Designing a minibinder against bacterial inorganic diphosphatase

Target sequence: MIQVCIEVAAGSCERHRYNEKTLECLGTRRSSRPYPYPYGFILGTRAADGDSVDCYIITNASLPAGTLVECEPIGLLEQDEDGEVDHKVLAALPGQHIELGQGLLQELRDFIYAVFAQWPDVHVQVGRILPRQAALQHIQACREA

Starting binder: DPELEATFEKYRRKLEAARNDVALLGKYVRHLAKKVRGANHTPDQIAALSDLFTQMKAAVGDFPRLMALHEQARIAAN

The two are predicted to dock like this:
């Protein structure tokens, strides 16, 4: 189980910024595309770039920004930005079975490439969805003391 | 935006500390760009910042030019 703080609800362009330790809302920014799934950061993690690990929660449930959600890692979306690893965890709500197929991969790829199209200085690359074990290893590697 | 100003100052110090390490300079430029993209920008700011970050990545071997570009990006973002 992991705990995710939701930064942006599915269908929303309004992404909230939070202090990752205090959970104080620091403001909002506007995404150029609505997020296809609730998206946020995994509490207690810190990647090499100094930010927490990001997570999509694959669900139709309404999860508003600021919600703390208990969920299960189910996969890892390979993503690189300018040659730096920035993989995203995919999670499910407890007890839900989620198919991690090509349809989901294509939906996430289309979203990510559309958002990064505004920033031609960045070369983003989206790879495969890796299995749960890869997600668990990635989270463990980024876990803060 | 005080958080954005603090980010630019943090990375100015990191770039100064890494002035003789081209690989590390490149890494810090990419990290700065990522954090700056996380703030609100107008379309004109996005275009200017994207162009400046492209130039900064190319300037990691020319430290005086890199630091001048850093200042230009700070101004464009605010």
């Amino acid at each position: 189980m992991i705990q995710v703080c939701i930064e942006v609800a599915a269908g929303s362009c309004e992404r909230h910024r939070y202090n990752e330790k205090t959970l104080e809302c620091l403001g909002t920014r506007r995404s150029s595309r609505p997020y296809p799934y609730p998206y946020g950061f995994i509490l207690g993690t810190r990647a090499a770039d100094g930010d927490s690990v990001d997570c999509y929660i694959i669900t139709n449930a309404s999860l508003p920004a600021g919600t703390l959600v208990e969920c299960e890692p189910i996969g890892l979306l390979e993503q690189d930005e300018d040659g730096e690893v920035d993989h995203k965890v995919l999670a499910a709500l407890p007890g839900q079975h989620i198919e991690l197929g090509q349809g989901l991969l294509q939906e996430l790829r289309d979203f990510i490439y559309a958002v990064f199209a505004q920033w031609p200085d960045v070369h983003v690359q989206v790879g495969r969805i890796l299995p749960r074990q890869a997600a668990l290893q990635h989270i463990q590697a980024c876990r803060e003391a | 935006d005080p958080e954005l100003e603090a980010t630019f100052e943090k990375y100015r110090r990191k770039l100064e500390a890494a002035r003789n390490d081209v690989a590390l300079l490149g890494k810090y430029v990419r990290h700065l760009a990522k954090k700056v993209r996380g703030a609100n920008h107008t379309p004109d700011q996005i275009a200017a910042l994207s162009d400046l970050f492209t130039q900064m990545k190319a300037a990691v071997g020319d430290f005086p030019r890199l630091m001048a570009l850093h200042e230009q990006a700070r101004i464009a973002a605010n």

All structures and binding outcomes here come from computation, and none has been measured.

1. Problem: What follows from mutating the binder's histidine 31 to asparagine and phenylalanine 53 to asparagine? Solution: Predicted affinity is far lower than for the starting design, which remains the reference. His31, in helix 2, touches target Asp49 and hydrogen-bonds to target Glu84, while Phe53, in helix 3, rests against target Asp121. The candidate has no reliable pose, perhaps because asparagine cannot fill the space of either ring.

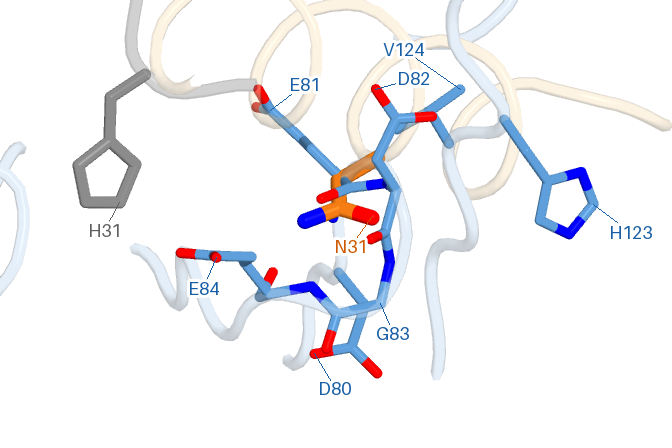
Histidine 31 to asparagine, overlaid on the reference pose near target Asp82 and Glu84, with the old side chain gray, the new one orange and target residues blue. These views use one predicted model apiece and draw its polar contacts as dashes; the text counts only contacts that most of the models share.

2. Problem: How does the binder fare with arginine 30 to valine, lysine 34 to glutamate and serine 50 to alanine? Solution: Computed binding goes down sharply, and no dependable pose emerges. In the reference, Arg30 forms a salt bridge with target Glu84, Lys34 pairs with target Asp49 and Asp86, and Ser50 hydrogen-bonds to target Asp121. The new side chains cannot make these bonds, and glutamate probably repels the acidic patch.

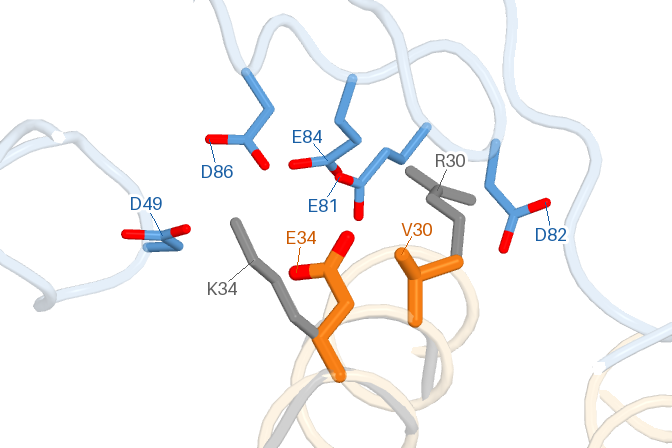
Lysine 34 to glutamate and arginine 30 to valine, overlaid on the reference pose near target Asp49, Glu84 and Asp86.

3. Problem: What about arginine 37 to tyrosine with alanine 39 to isoleucine? Solution: This is a much poorer predicted binder. Arg37, in helix 2, lies against target Trp119 and Val122 and forms salt bridges with target Glu81 and Asp121. Tyrosine keeps the packing but loses the bridges. Ile39 leans more on target Arg29, yet the binder shifts, separating its Lys34 from target Asp49.

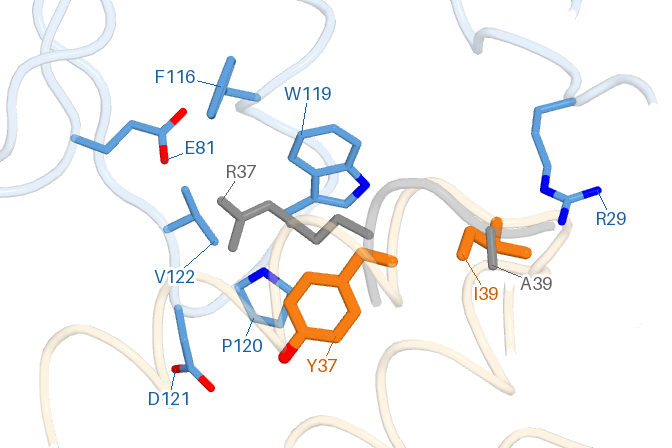
Arginine 37 to tyrosine and alanine 39 to isoleucine, with target Arg29, Glu81 and Trp119.

4. Problem: What do lysine 34 to methionine and asparagine 40 to aspartate do? Solution: The predicted effect is positive, and this candidate becomes the reference. Met34 trades its salt bridges for packing against target Glu81, Glu84 and Asp86. Loop residue Asp40 keeps a hydrogen bond to the backbone of target Arg30, loses one to target Thr28, and lies against target Arg29, whose charge may suit it. New salt bridges join binder Asp1 and Glu3 to target Arg29, and binder Lys27 to target Glu84. Neither mutation can be credited alone.

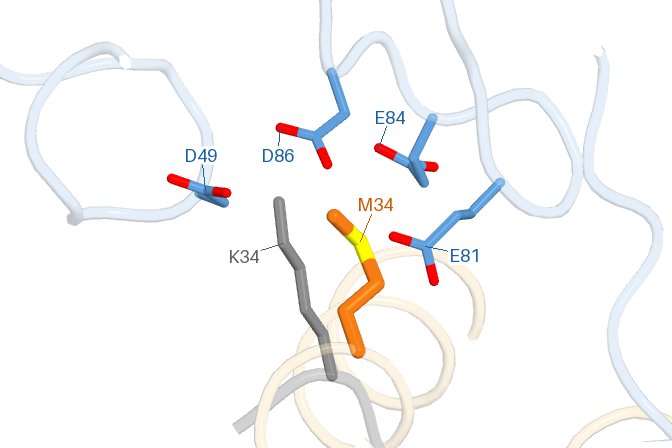
Lysine 34 to methionine, with target Asp49, Glu81, Glu84 and Asp86.

5. Problem: How do leucine 15 to phenylalanine and alanine 39 to phenylalanine compare? Solution: Predicted affinity is lower. Binder position 15 stays off the interface, and Phe39 touches target Arg29 as alanine does. The salt bridges from binder Asp1 and Lys27 disappear, which may outweigh a new one from binder Arg37 to target Asp82.

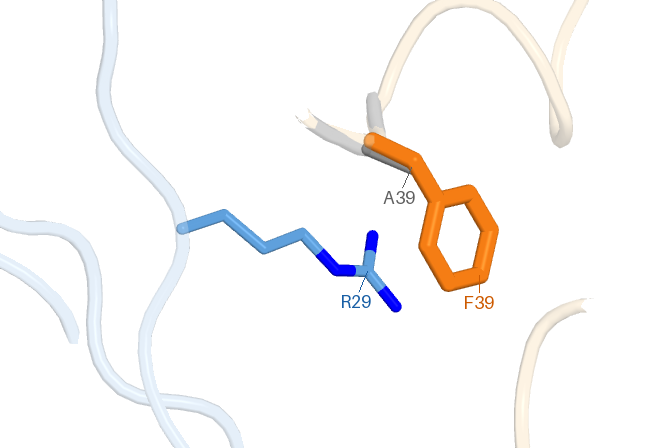
Alanine 39 to phenylalanine, with target Arg29.

6. Problem: What comes of threonine 7 to valine and aspartate 51 to glutamate in the binder? Solution: The pair is predicted to diminish binding. Neither position holds a lasting target contact before or after, so the loss of the bridges from binder Asp1 and Glu3 to target Arg29 appears indirect.

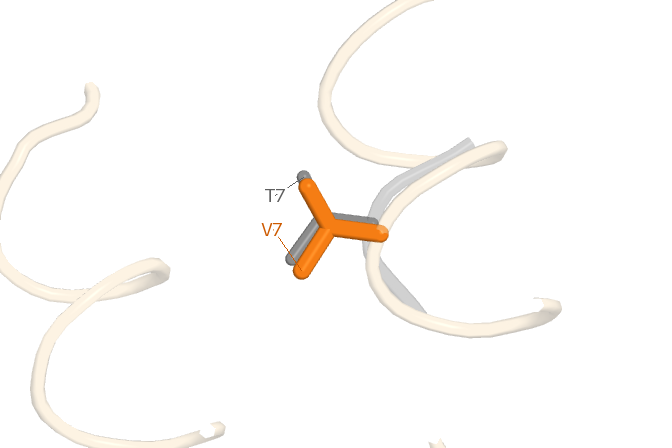
Threonine 7 to valine, with no target residue close enough to draw.

7. Problem: What happens with aspartate 1 to glutamate and arginine 37 to methionine? Solution: Computed binding goes down steeply, leaving no trustworthy pose. Glutamate retains the charge that binder Asp1 offers target Arg29. Methionine cannot pair with target Glu81 or Asp121, making it the likelier cause.

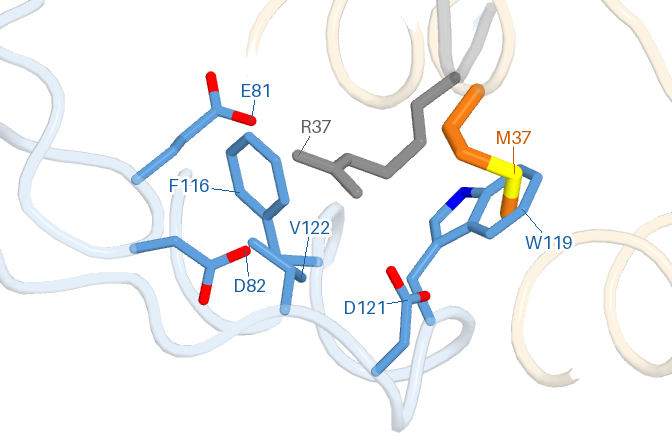
Arginine 37 to methionine, overlaid on the reference pose near target Glu81, Trp119 and Asp121.

8. Problem: What is the effect of methionine 34 to lysine, glycine 38 to glutamine and alanine 68 to glutamate? Solution: Predicted affinity is about level, so the reference stays. Lys34 regains target Asp49 and Asp86, Gln38 hydrogen-bonds to target Asp51, and Glu68 sits away from the interface. Losing the bridges from binder Asp1, Glu3 and Lys27 may offset these gains.

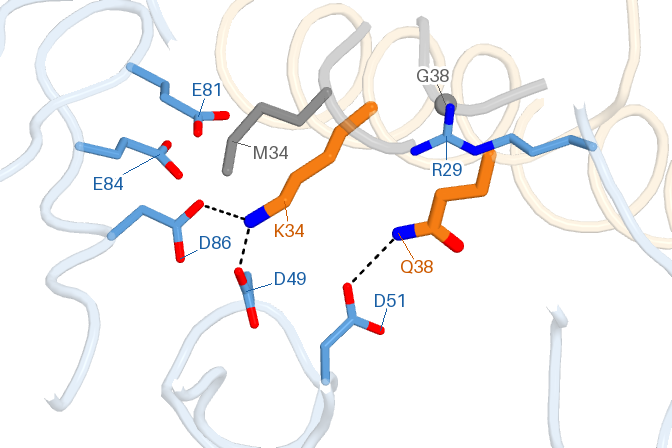
Methionine 34 to lysine and glycine 38 to glutamine, with target Asp49, Asp51 and Asp86.

9. Problem: What results from the binder mutations arginine 37 to glutamate, isoleucine 46 to glutamate and leucine 49 to valine? Solution: The predicted effect is strongly negative, and the pose is uncertain. All three original side chains nestle against target Trp119. Two acids and a shorter side chain probably spoil this nonpolar cluster, while Glu37 would face like charges.

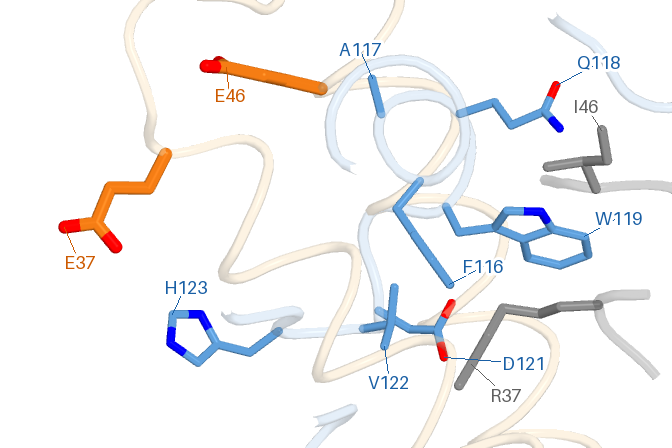
Arginine 37 to glutamate and isoleucine 46 to glutamate, overlaid on the reference pose near target Trp119 and Asp121.

10. Problem: How about tyrosine 11 to leucine, aspartate 40 to leucine and lysine 57 to arginine? Solution: Predicted affinity is much lower, with no settled pose. Tyr11 only grazes target Asp49. Leucine cannot supply Asp40's side-chain hydrogen bonding, and arginine may fit poorly where Lys57 bridges target Asp82 and Asp121.

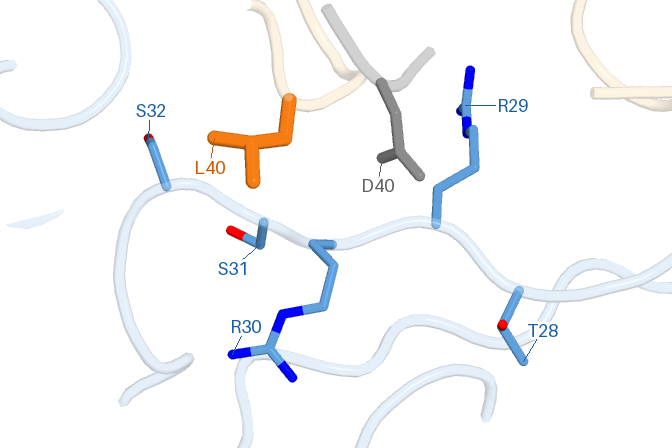
Aspartate 40 to leucine, with target Thr28, Arg29 and Arg30.

11. Problem: Where do arginine 37 to histidine, aspartate 40 to glutamate and isoleucine 46 to alanine lead? Solution: The candidate is a far poorer predicted binder and cannot be placed reliably. Histidine lacks arginine's reach and steady charge, glutamate may overshoot the backbone of target Arg30, and alanine offers little to target Gln118 and Trp119.

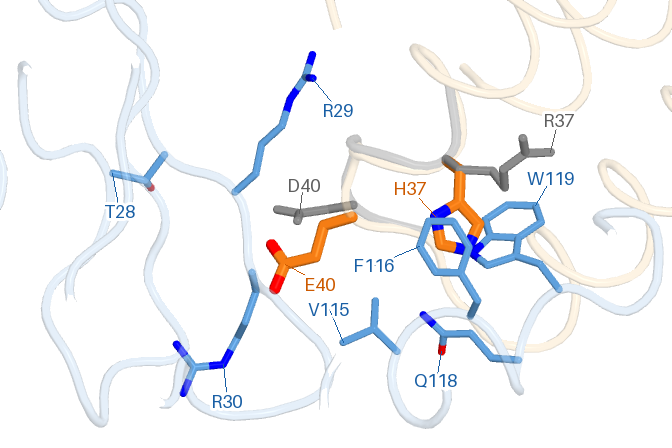
Arginine 37 to histidine and aspartate 40 to glutamate, overlaid on the reference pose near target Arg29, Arg30 and Trp119.

12. Problem: What if the binder takes arginine 30 to threonine and threonine 54 to glutamate? Solution: These mutations are predicted to diminish binding greatly, and the pose is unresolved. Thr30 cannot form a salt bridge with target Glu84, and Glu54 puts an acid where threonine brushes target Asp121. Both plausibly worsen the charge match.

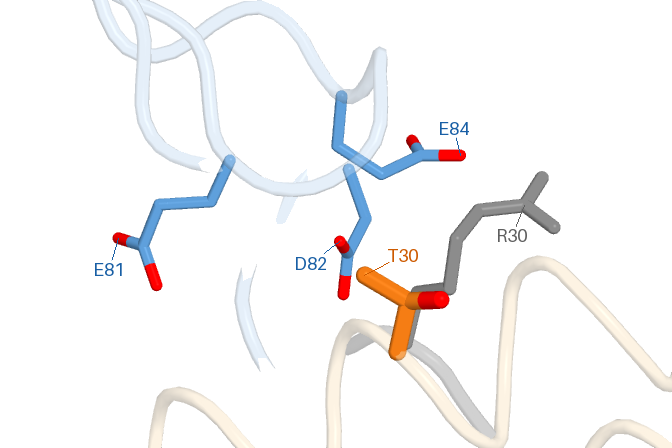
Arginine 30 to threonine, overlaid on the reference pose near target Glu81, Asp82 and Glu84.

13. Problem: How do glutamate 3 to methionine and alanine 39 to serine perform? Solution: Computed binding goes down a long way. In helix 1, Met3 touches target Leu26 but gives up salt bridges to target Arg17 and Arg29, while Ser39 hardly reaches the latter. Packing seems a poor substitute for charge here.

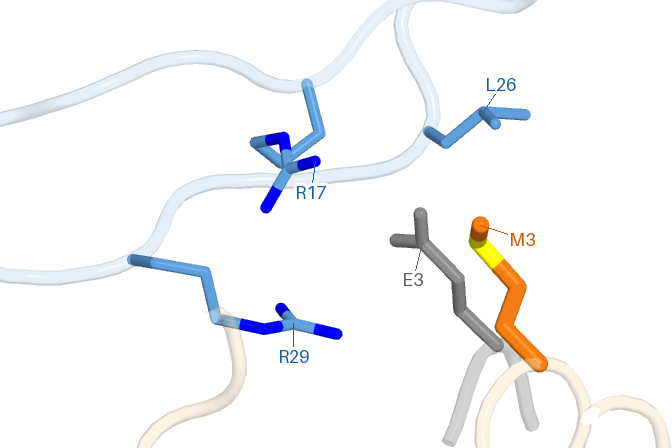
Glutamate 3 to methionine, with target Arg17, Leu26 and Arg29.

14. Problem: What do leucine 15 to phenylalanine and glycine 26 to arginine bring to the binder? Solution: The predicted effect is negative. Neither position engages the target before or after. Binder Lys27 loses target Glu84 and binder His31 loses target Asp49, for reasons the contacts leave unclear.

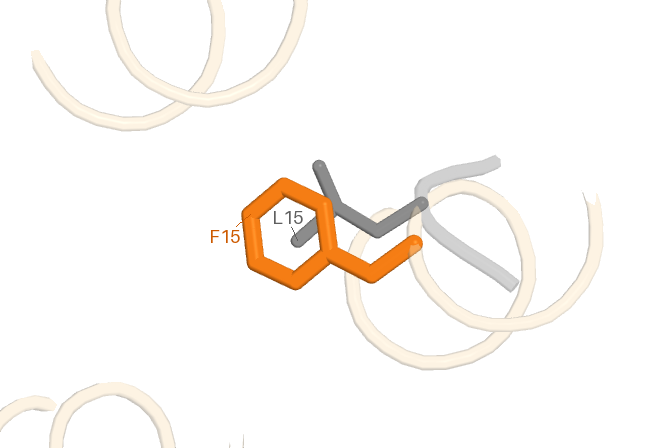
Leucine 15 to phenylalanine, with no target residue close enough to draw.

15. Problem: What follows from methionine 34 to lysine, glycine 38 to glutamine and valine 60 to proline? Solution: This is a better predicted binder and becomes the reference. Lys34 again bridges target Asp49 and Asp86, and Gln38 makes a backbone hydrogen bond to target Arg29, though the bridges from binder Asp1, Glu3 and Lys27 gained in candidate 4 are lost. Candidate 8 differs only at binder positions 60 and 68, so Pro60 may help by stiffening its loop, or Glu68 may hinder. Neither touches the target.

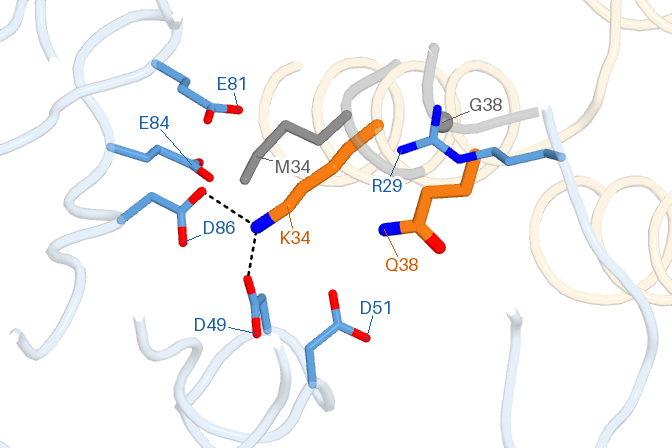
Methionine 34 to lysine and glycine 38 to glutamine, with target Arg29, Asp49 and Asp86.

16. Problem: What about arginine 37 to phenylalanine, glutamine 38 to tryptophan and serine 50 to asparagine? Solution: Predicted affinity is far lower. Trp38 adds packing against target Arg29 and Val115, but Phe37 loses target Glu81 and Val122, and Asn50 lets go of target Pro120 and Asp121. The binder shifts, and its Arg30 leaves target Glu84.

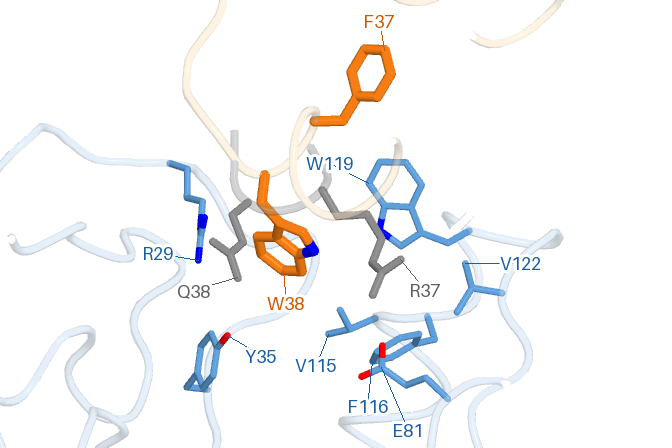
Glutamine 38 to tryptophan and arginine 37 to phenylalanine, with target Arg29, Glu81, Val115 and Trp119.

17. Problem: How does the binder respond to glutamate 16 to arginine and glutamine 72 to leucine? Solution: Computed binding goes down sharply. Both sites lie off the interface, so direct contacts do not explain it. Binder His31 loses its hydrogen bond to target Glu84, and binder Lys34 comes near the like-charged target Lys88.

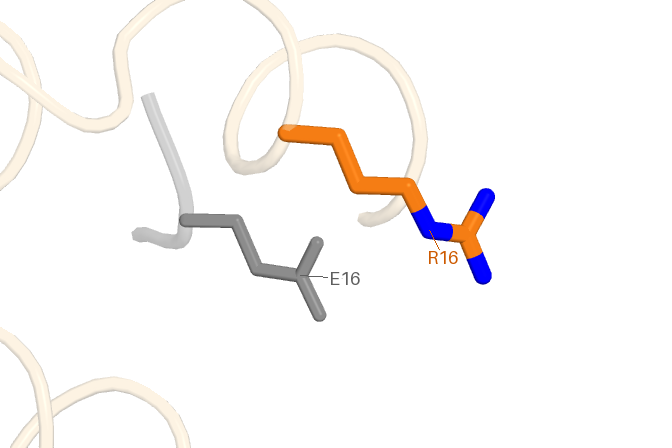
Glutamate 16 to arginine, with no target residue close enough to draw.

18. Problem: What comes of histidine 31 to asparagine with arginine 37 to isoleucine? Solution: The predicted effect is strongly negative, with no credible pose. Asparagine may not reach target Glu84 as histidine does, and isoleucine cannot form Arg37's salt bridge to target Glu81.

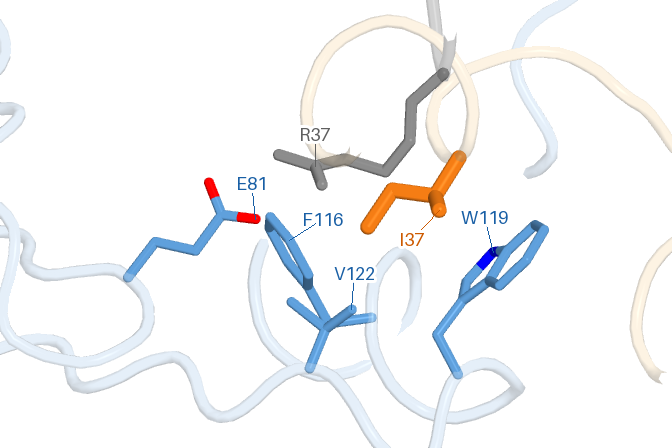
Arginine 37 to isoleucine, with target Glu81, Trp119 and Val122.

Candidate 15 is the best overall and a far better predicted binder than the start. It carries glycine 38 to glutamine, asparagine 40 to aspartate and valine 60 to proline.

Final binder: DPELEATFEKYRRKLEAARNDVALLGKYVRHLAKKVRQADHTPDQIAALSDLFTQMKAAPGDFPRLMALHEQARIAAN

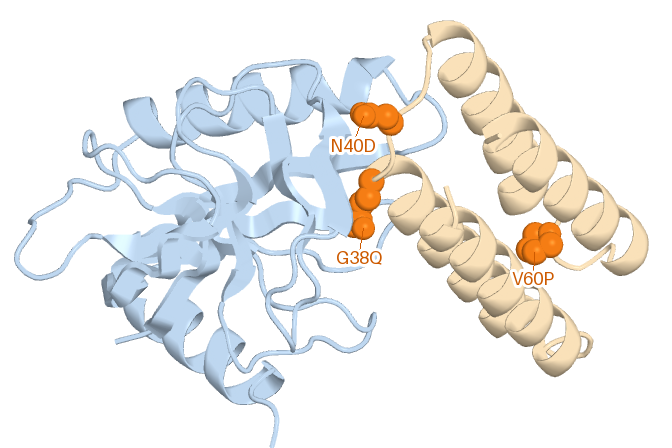
The final complex, with the target pale blue, the binder pale orange and side chains that differ from the start as orange spheres.

The predictions favor positive binder side chains along the target's acidic patch: Arg30 for Glu84, Lys34 for Asp49 and Asp86, Lys35 for Asp51, Arg37 for Glu81, and Lys57 for Asp82 and Asp121. Position 34 also accepts methionine. Binder His31 and Ser50 add hydrogen bonds, and Phe53 adds packing. Target Trp119 is best served by the nonpolar surfaces of binder Arg37, His41, Ile46 and Leu49. Near target Arg17 and Arg29, the favored binder residues are acidic Glu3 and Asp40, with Gln38 bonding through its backbone.

The predictions argue against placing acids opposite the acidic patch, shrinking the side chains around target Trp119, or replacing binder Arg37, although every such change is tested alongside others. Even mutations away from the interface can lower computed binding.